Our target was a putative cytochrome c' superfamily protein from Magnetospira sp.: MKTRLMILSTAAFFAVVQPAAQAVDPDPVGLFVGRVQAMKSMKQAMATIGGAVSKGETAEPAMFSYPVKMLNMASKRIAHVFPDGSQHPESKAKPDVWSDRAGFEKAAADAVTAAGALQAVVDSGDGSKMPEAFNGMYKACKTCHETYRIDKK

And here is the 63-residue minibinder we started with: MSEEIEEKLEELEKLLKEKDYKKAMDVIEEIMEILFEMGNSREVNALINYLFVVMWYIFKNAK

Here is the predicted structure of the unmutated complex.
Amino acid sequence: MKTRLMILSTAAFFAVVQPAAQAVDPDPVGLFVGRVQAMKSMKQAMATIGGAVSKGETAEPAMFSYPVKMLNMASKRIAHVFPDGSQHPESKAKPDVWSDRAGFEKAAADAVTAAGALQAVVDSGDGSKMPEAFNGMYKACKTCHETYRIDKK
Amino acid sequence: MSEEIEEKLEELEKLLKEKDYKKAMDVIEEIMEILFEMGNSREVNALINYLFVVMWYIFKNAK
Repeated sequence: MKTRLMILSTAAFFAVVQPAAQAVDPDPVGLFVGRVQAMKSMKQAMATIGGAVSKGETAEPAMFSYPVKMLNMASKRIAHVFPDGSQHPESKAKPDVWSDRAGFEKAAADAVTAAGALQAVVDSGDGSKMPEAFNGMYKACKTCHETYRIDKK
Repeated sequence: MSEEIEEKLEELEKLLKEKDYKKAMDVIEEIMEILFEMGNSREVNALINYLFVVMWYIFKNAK
């Protein structure tokens, strides 16, 4: 039963000591994967919910239980994958993520709050509030990207 | 890694085998909340990343 956990942990055999990058990003690969997975999870959840909202198919909000839970967990993960010292020359994150920590942390927290509002609609069973809660989540995502993400055009 | 996380991972495996995806998602969330407070070590990040893969599996296989 614990065999699957041990298989996943075997990647820890080689820690390369790198004096010039000494402290602050102990796991560059794990953080990069974490950023990508969280953003993809949020994108998929938003596409699923948004598809139903655009069709007016929100009468039974319990049907969104899985994508909303995924959205909540991914939103909370985003707040943790940009620790101090994780700047990278090829990153799409603006330097403001680290130089304006309070602003970045507030934007991440607002996204978590918006995901929580979606969860509350699911828990209430009142689907009439799904479009408003979805729009709130969409705006929180957009606001964070406009302020802290390099335009990749 | 804590004994609490190991016990919850055993429960998750059981729930996935039983296809109890509703409870499996709840257990994943419980594990994630603990891990989110433990920092960014290689071990913690690897387990979080694995749990996102499991969530994708549930999302694709739940009816």

The binder laid its second and third helices against a mostly helical site. Picture a greasy patch on the target, made of Tyr66, Pro67, Met70, Met73 and Ala74. Beside it ran the target's polar Gln37, Ser41 and Gln44, and its basic Lys69, Lys76 and Arg77, with Asp27 on a nearby loop.

Every structure and outcome you'll hear about was computed, and none was measured. Each round mutated the working design, meaning the best binder so far, and was judged against it.

## Round 1

With E29P/F59Y in place, the binder's grip was predicted to hold steady. On helix 2, Pro29 stayed against target Met73 but lost glutamate's salt bridge to Lys69. On helix 3, Tyr59 left target Gln44 and Thr48 for Tyr66, keeping Pro67 and Met70. The starting sequence remained our working design.

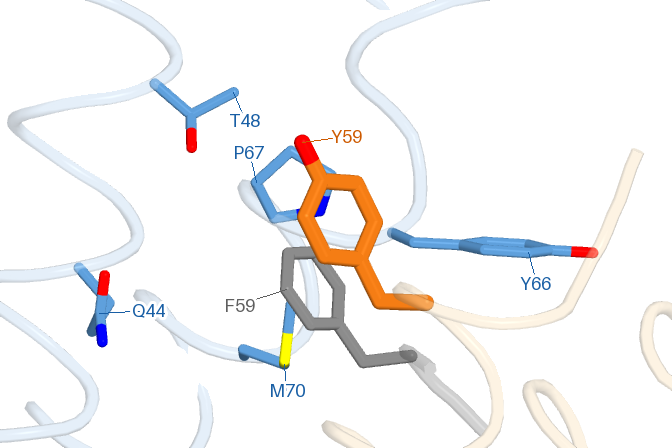
F59Y near target Tyr66, Pro67 and Met70, with the old side chain gray, the new one orange and target residues blue. Only one of the repeated predictions is pictured each time, with dashes for its possible hydrogen bonds; the discussion ignores those that don't recur across predictions.

## Round 2

Think of N49D/F52A as a predicted downgrade to binding. The ring of Phe52, on helix 3, had covered target Ser41, Met73, Ala74 and Arg77, whereas alanine only grazed Gln37 and Ser41. Asp49 lost asparagine's hydrogen bonds to target Gly30 and Gln37, and the binder shifted. Either mutation could have hurt, and neither was kept.

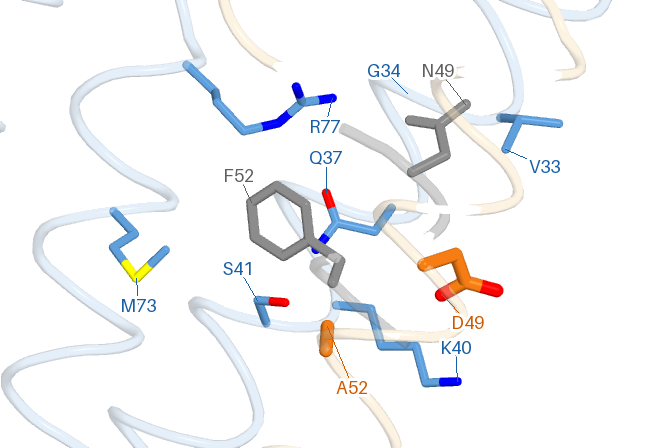
N49D/F52A beside target Gln37, Ser41, Met73 and Arg77.

## Round 3

The N45H/M55W mutant was expected to bind far less avidly than the working design. On helix 3, Asn45 had hydrogen-bonded to target Asp27 and Arg77, and Met55 had rested on Met73. Perhaps the bulkier rings didn't fit, but no reliable complex emerged to check. We moved on without them.

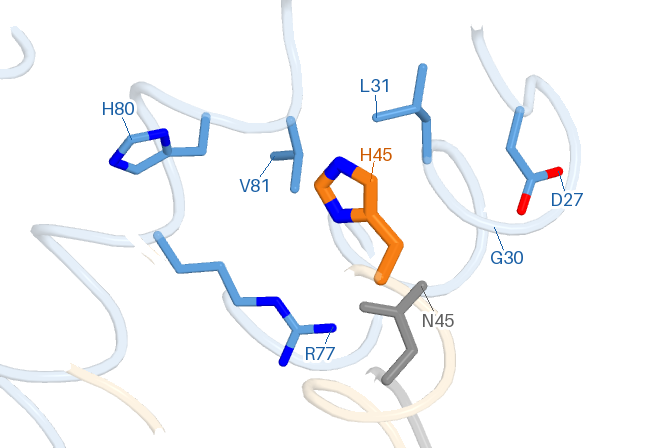
N45H near target Asp27, Gly30 and Arg77.

## Round 4

The computed verdict on N45S/V53L was reduced binding, so it was dropped. Ser45 lost asparagine's hydrogen bonds to target Asp27 and Arg77, and the binder moved. Position 53 just brushed target Gln37 before and after, so serine's shorter reach looked the likelier cause.

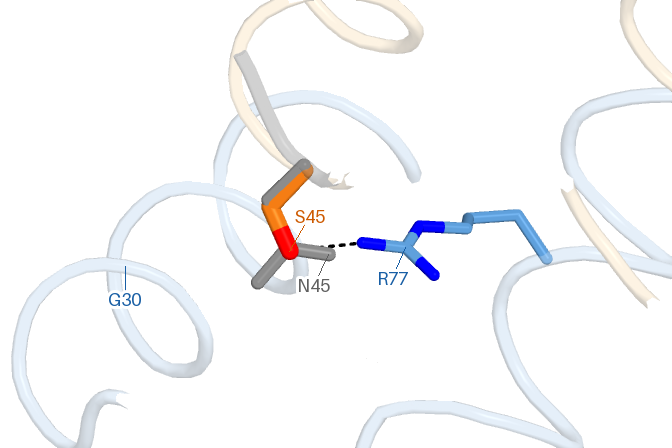
N45S near target Gly30 and Arg77, with the old binder laid onto the new pose.

## Round 5

The E33D/N40Q variant was predicted to bind on par with the working design, which stayed. On helix 2, Asp33 preserved the salt bridge to target Lys76. In the following loop, Gln40 kept the hydrogen bond to target His80's backbone and reached its side chain too. Elsewhere, binder Asn49 replaced Asn45 as target Arg77's hydrogen-bond partner.

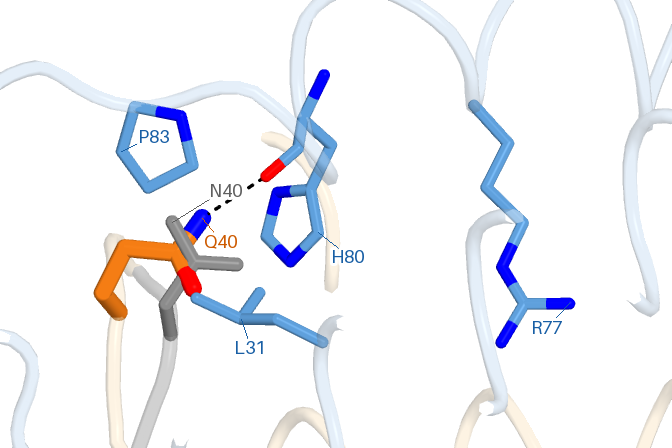
N40Q among target Leu31, His80 and Pro83.

## Round 6

Given E10Y/N40Q, the modelled hold on the target stayed about the same, and nothing carried forward. Position 10, on helix 1, lay outside the interface. Gln40 left target Leu31 but again bonded to His80's backbone, as you might expect when one amide replaces another.

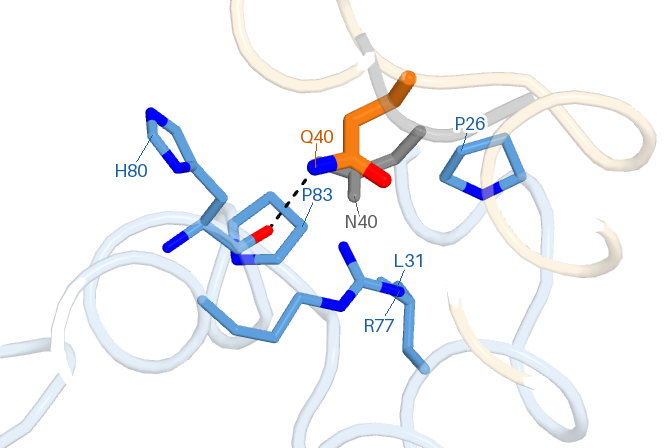
N40Q near target Leu31, Arg77 and His80.

## Round 7

You can think of E6F/E33Q as neutral for predicted binding. Position 6, on helix 1, had no lasting target contact either way. Uncharged Gln33 gave up the salt bridge to target Lys76, which suggested that this bridge contributed little. The working design stood.

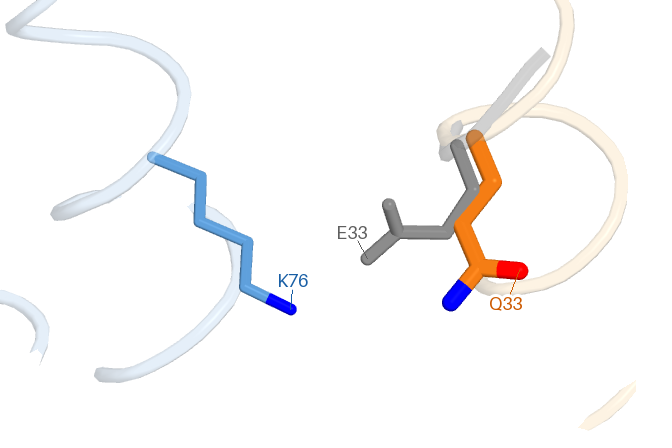
E33Q beside target Lys76.

## Round 8

The E13A/F59L mutant was expected to bind much as the working design did, and it wasn't adopted. Position 13, also on helix 1, stayed clear of the target. Leu59 touched target Tyr66 and Met70 while releasing Gln44, Thr48 and Pro67. Apparently this spot didn't need an aromatic ring.

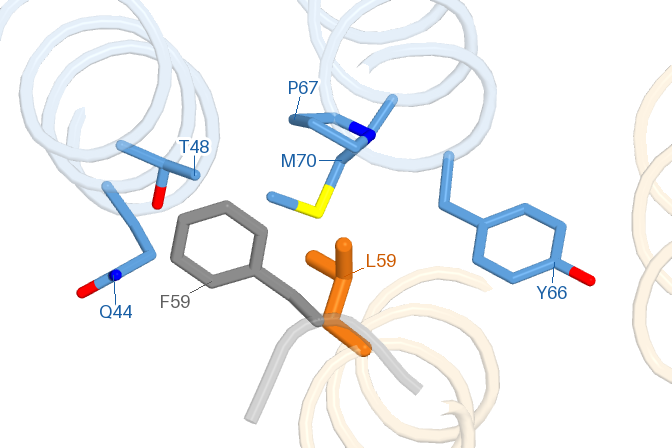
F59L near target Tyr66, Pro67 and Met70.

## Round 9

For I28Y/F52A, the predicted verdict was reduced binding, and we left it behind. Ile28, on helix 2, had leaned on target Met73, as had Phe52. The mutant gave no trustworthy arrangement to inspect. Still, both designs carrying Ala52 had now suffered, hinting that the ring mattered.

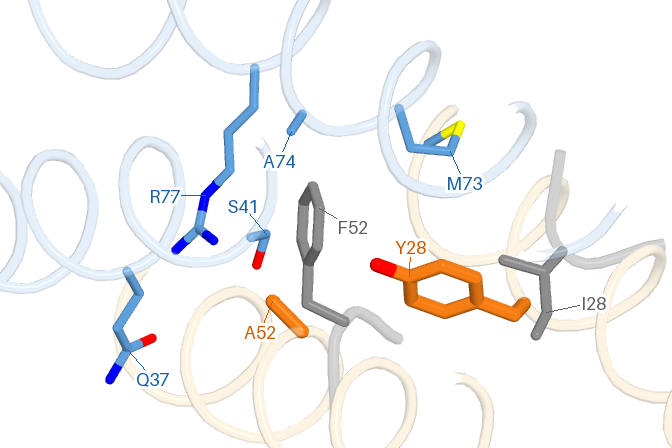
I28Y/F52A around target Met73, Ala74 and Arg77.

## Round 10

The K22R/F52M variant came out with weaker predicted binding and was set aside. Arg22, on helix 2, retained the hydrogen bond from its backbone to target Tyr66. Met52 reached target Ala74 and Arg77 but lost Ser41 and Met73. Like alanine, a flexible methionine probably couldn't replace phenylalanine's broad, flat face.

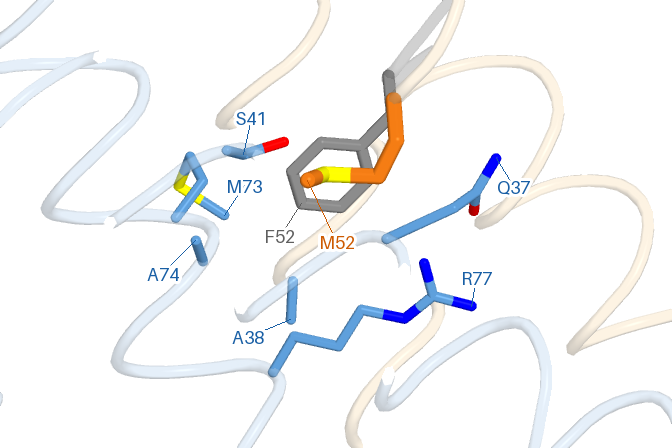
F52M among target Ser41, Met73, Ala74 and Arg77.

## Round 11

With Y21W/W56H present, the binder shifted, though its predicted grip held. Position 21, on helix 2, only skimmed target Tyr66 with either ring. On helix 3, Trp56 had lain along target Lys40, Ser41 and Gln44, hydrogen-bonding to Ser41. His56 kept that bond and added one to Gln44, perhaps offsetting its smaller surface. The working design was unchanged.

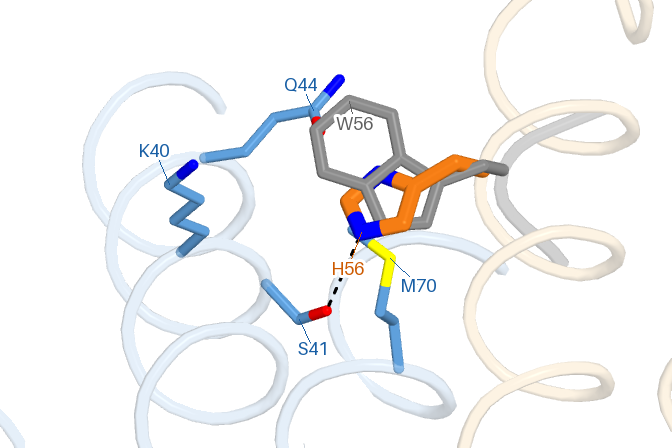
W56H beside target Ser41, Gln44 and Met70.

## Round 12

Consider F36I/F59Y a neutral change in modelled binding, and again not one we kept. Ile36, on helix 2, met target Lys76, Arg77 and His80 just as phenylalanine had, so another hydrophobe seemed adequate. Tyr59 donated or accepted a hydrogen bond at target Thr48, with no evident net benefit.

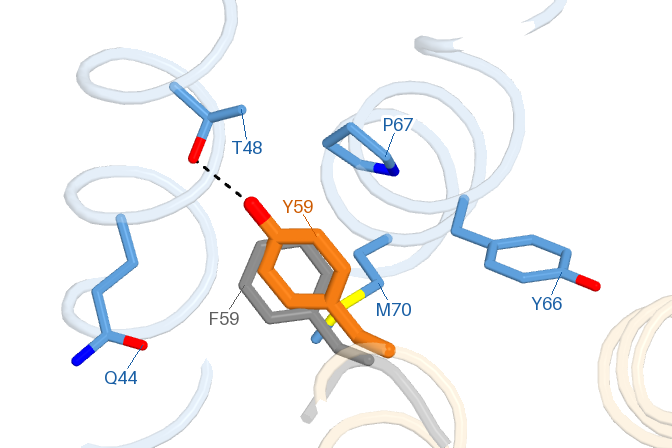
F59Y near target Thr48, Pro67 and Met70.

## Round 13

The L47D/F59Q mutant was expected to bind about as avidly as the working design, which remained. Position 47, on helix 3, didn't engage the target. Gln59 lost target Thr48 and Pro67, kept Met70 and hydrogen-bonded to Gln44. So even a polar side chain was tolerated there.

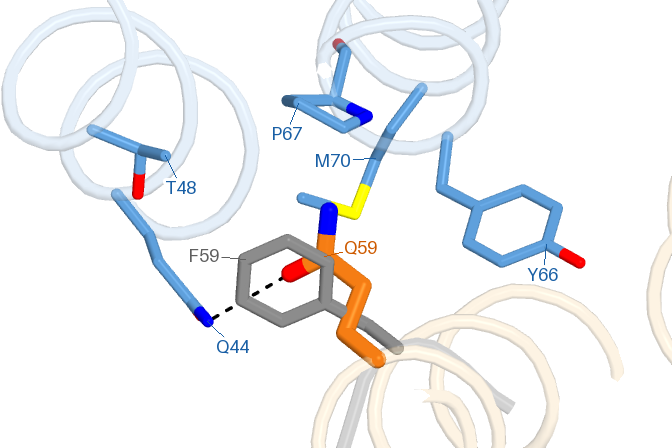
F59Q beside target Gln44 and Met70.

## Round 14

The computed verdict on E10L/N49P was essentially unchanged binding, so it wasn't retained. Leu10 stayed off the interface. Pro49 still touched target Gln37 but lost asparagine's hydrogen bonds. Proline usually strains a helix, though new links from binder Asn40 to target Arg77 and binder Arg42 to target Asp27 may have compensated.

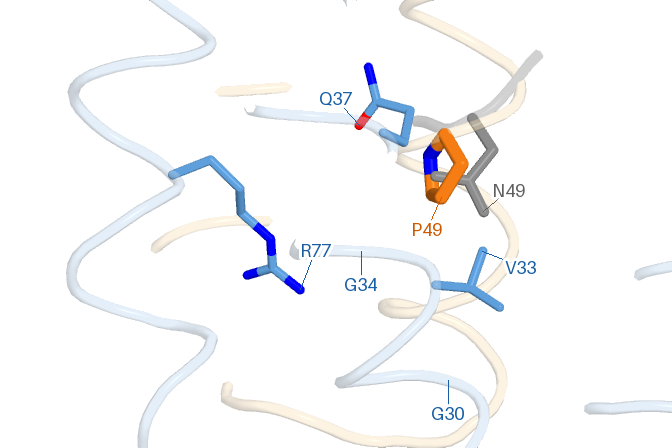
N49P near target Gly30, Val33 and Gln37.

## Round 15

The M25V/E29R variant was predicted to bind more weakly than the working design and was discarded. Val25, on helix 2, kept methionine's contacts with target Tyr66 and Lys69. Arg29 lost the bridge to target Lys69 and scarcely reached Met73. Remember, proline had lost that bridge without apparent cost, so a positive charge near the target's lysine was a more plausible culprit.

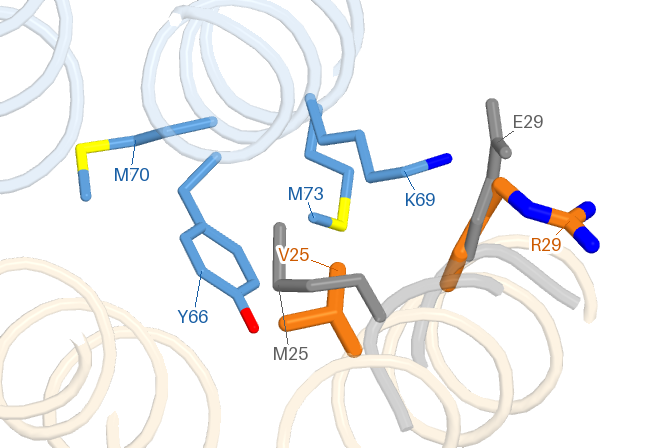
M25V/E29R facing target Tyr66, Lys69 and Met73.

## Round 16

Once M55H/F59I was introduced, the predicted hold loosened sharply, and the pair was dropped. Met55 had contacted target Met73, and Phe59 had contacted Pro67 and Met70, but the new complex was too uncertain to read. Position 59 had been forgiving, whereas both designs with a ring at 55 fared badly, so suspicion fell on histidine.

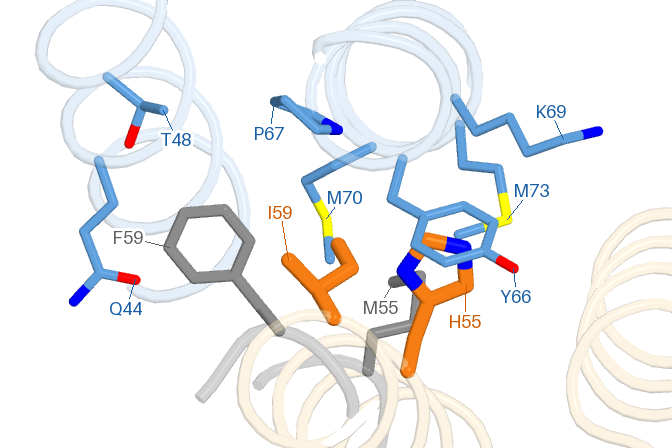
M55H/F59I near target Pro67, Met70 and Met73.

## Round 17

Think of R42W/I58R as a large downgrade in predicted binding, which we didn't keep. At opposite ends of helix 3, Arg42 had sat against the target's acidic Asp27, and Ile58 had grazed Tyr66. Removing a charge from one setting and adding one to the other could both be costly, but without a dependable model, contacts couldn't explain the result.

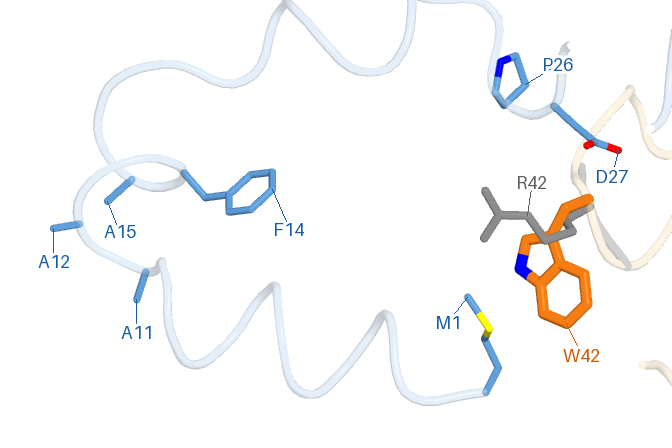
R42W with target Pro26 and Asp27.

## Round 18

The W56R/K63Q mutant was expected to bind more avidly, and it became the working design. Arg56 kept tryptophan's contacts and its hydrogen bond to target Ser41, while also touching Met70 and bonding to Gln37's side chain and backbone. Arginine's reach and hydrogen-bond donors seemed to suit this polar stretch, despite the like charge of target Lys40 nearby.

The binder's terminal position 63 had no lasting contact before or after, though its mutation wasn't tested separately. Meanwhile, binder Asn40 picked up target Asp25 and Pro26.

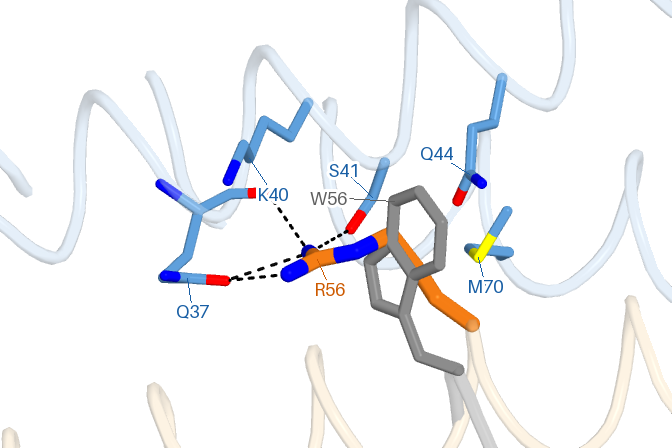
W56R among target Gln37, Lys40, Ser41 and Gln44.

## Round 19

The predicted verdict on M32L/F59V, made on top of W56R/K63Q, was improved binding, and it was carried forward. Leu32, on helix 2, took over methionine's contact with target Met73. Phe59 had by now been touching target Thr48 and Pro67, whereas Val59 nestled against Tyr66, Pro67 and Met70.

The binder's Arg56 backbone also gained a hydrogen bond to target Gln44, and its Gln63 gained one to target Met63's backbone. Perhaps this end seated more snugly, but smaller residues at 59 hadn't helped in earlier pairings, so the credit stayed shared.

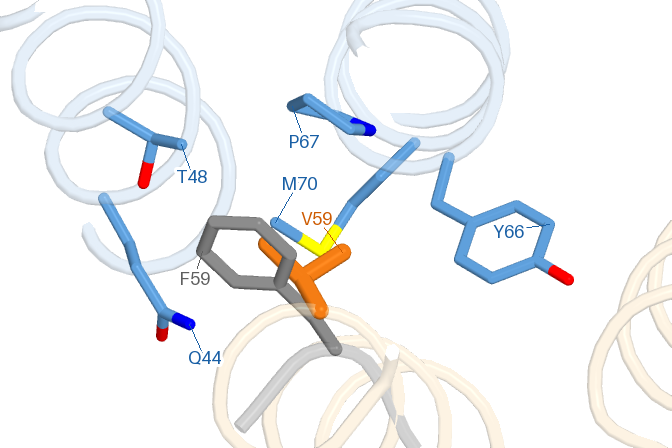
F59V against target Tyr66, Pro67 and Met70.

## What the target wanted

The best design overall carried M32L/W56R/F59V/K63Q and was predicted to bind far better than the start, with a confidently modelled interface: MSEEIEEKLEELEKLLKEKDYKKAMDVIEEILEILFEMGNSREVNALINYLFVVMRYIVKNAQ

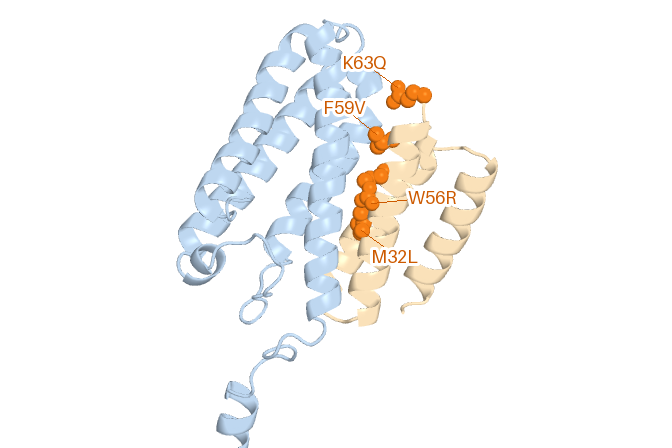
The whole final complex, with the target pale blue, the binder pale orange and side chains that differ from the start as orange spheres.

So what should you take home? Mutations always came in pairs, making each lesson an inference. The predictions favored a hydrophobic center on the binder, with Phe52 spanning target Met73, Ala74 and Arg77, and flexible Met55 against Met70 and Met73. The binder's Leu32 and Val59 extended that cover, while either phenylalanine or isoleucine served at 36.

Around the center, the predictions favored polar side chains with the right reach: binder Asn45 between target Asp27 and Arg77, and binder Arg56 toward target Gln37 and Ser41. The binder's acidic Asp26 and Glu29 complemented target Lys69, although the bridge from 29 looked dispensable. Positions 33, 40 and 59 allowed some latitude, and mutations on helix 1 made little apparent difference.

Finally, the predictions argued against shrinking Phe52, putting rings at 55, swapping Asn45 for serine or histidine, placing a positive charge at 29, or combining Trp42 with Arg58.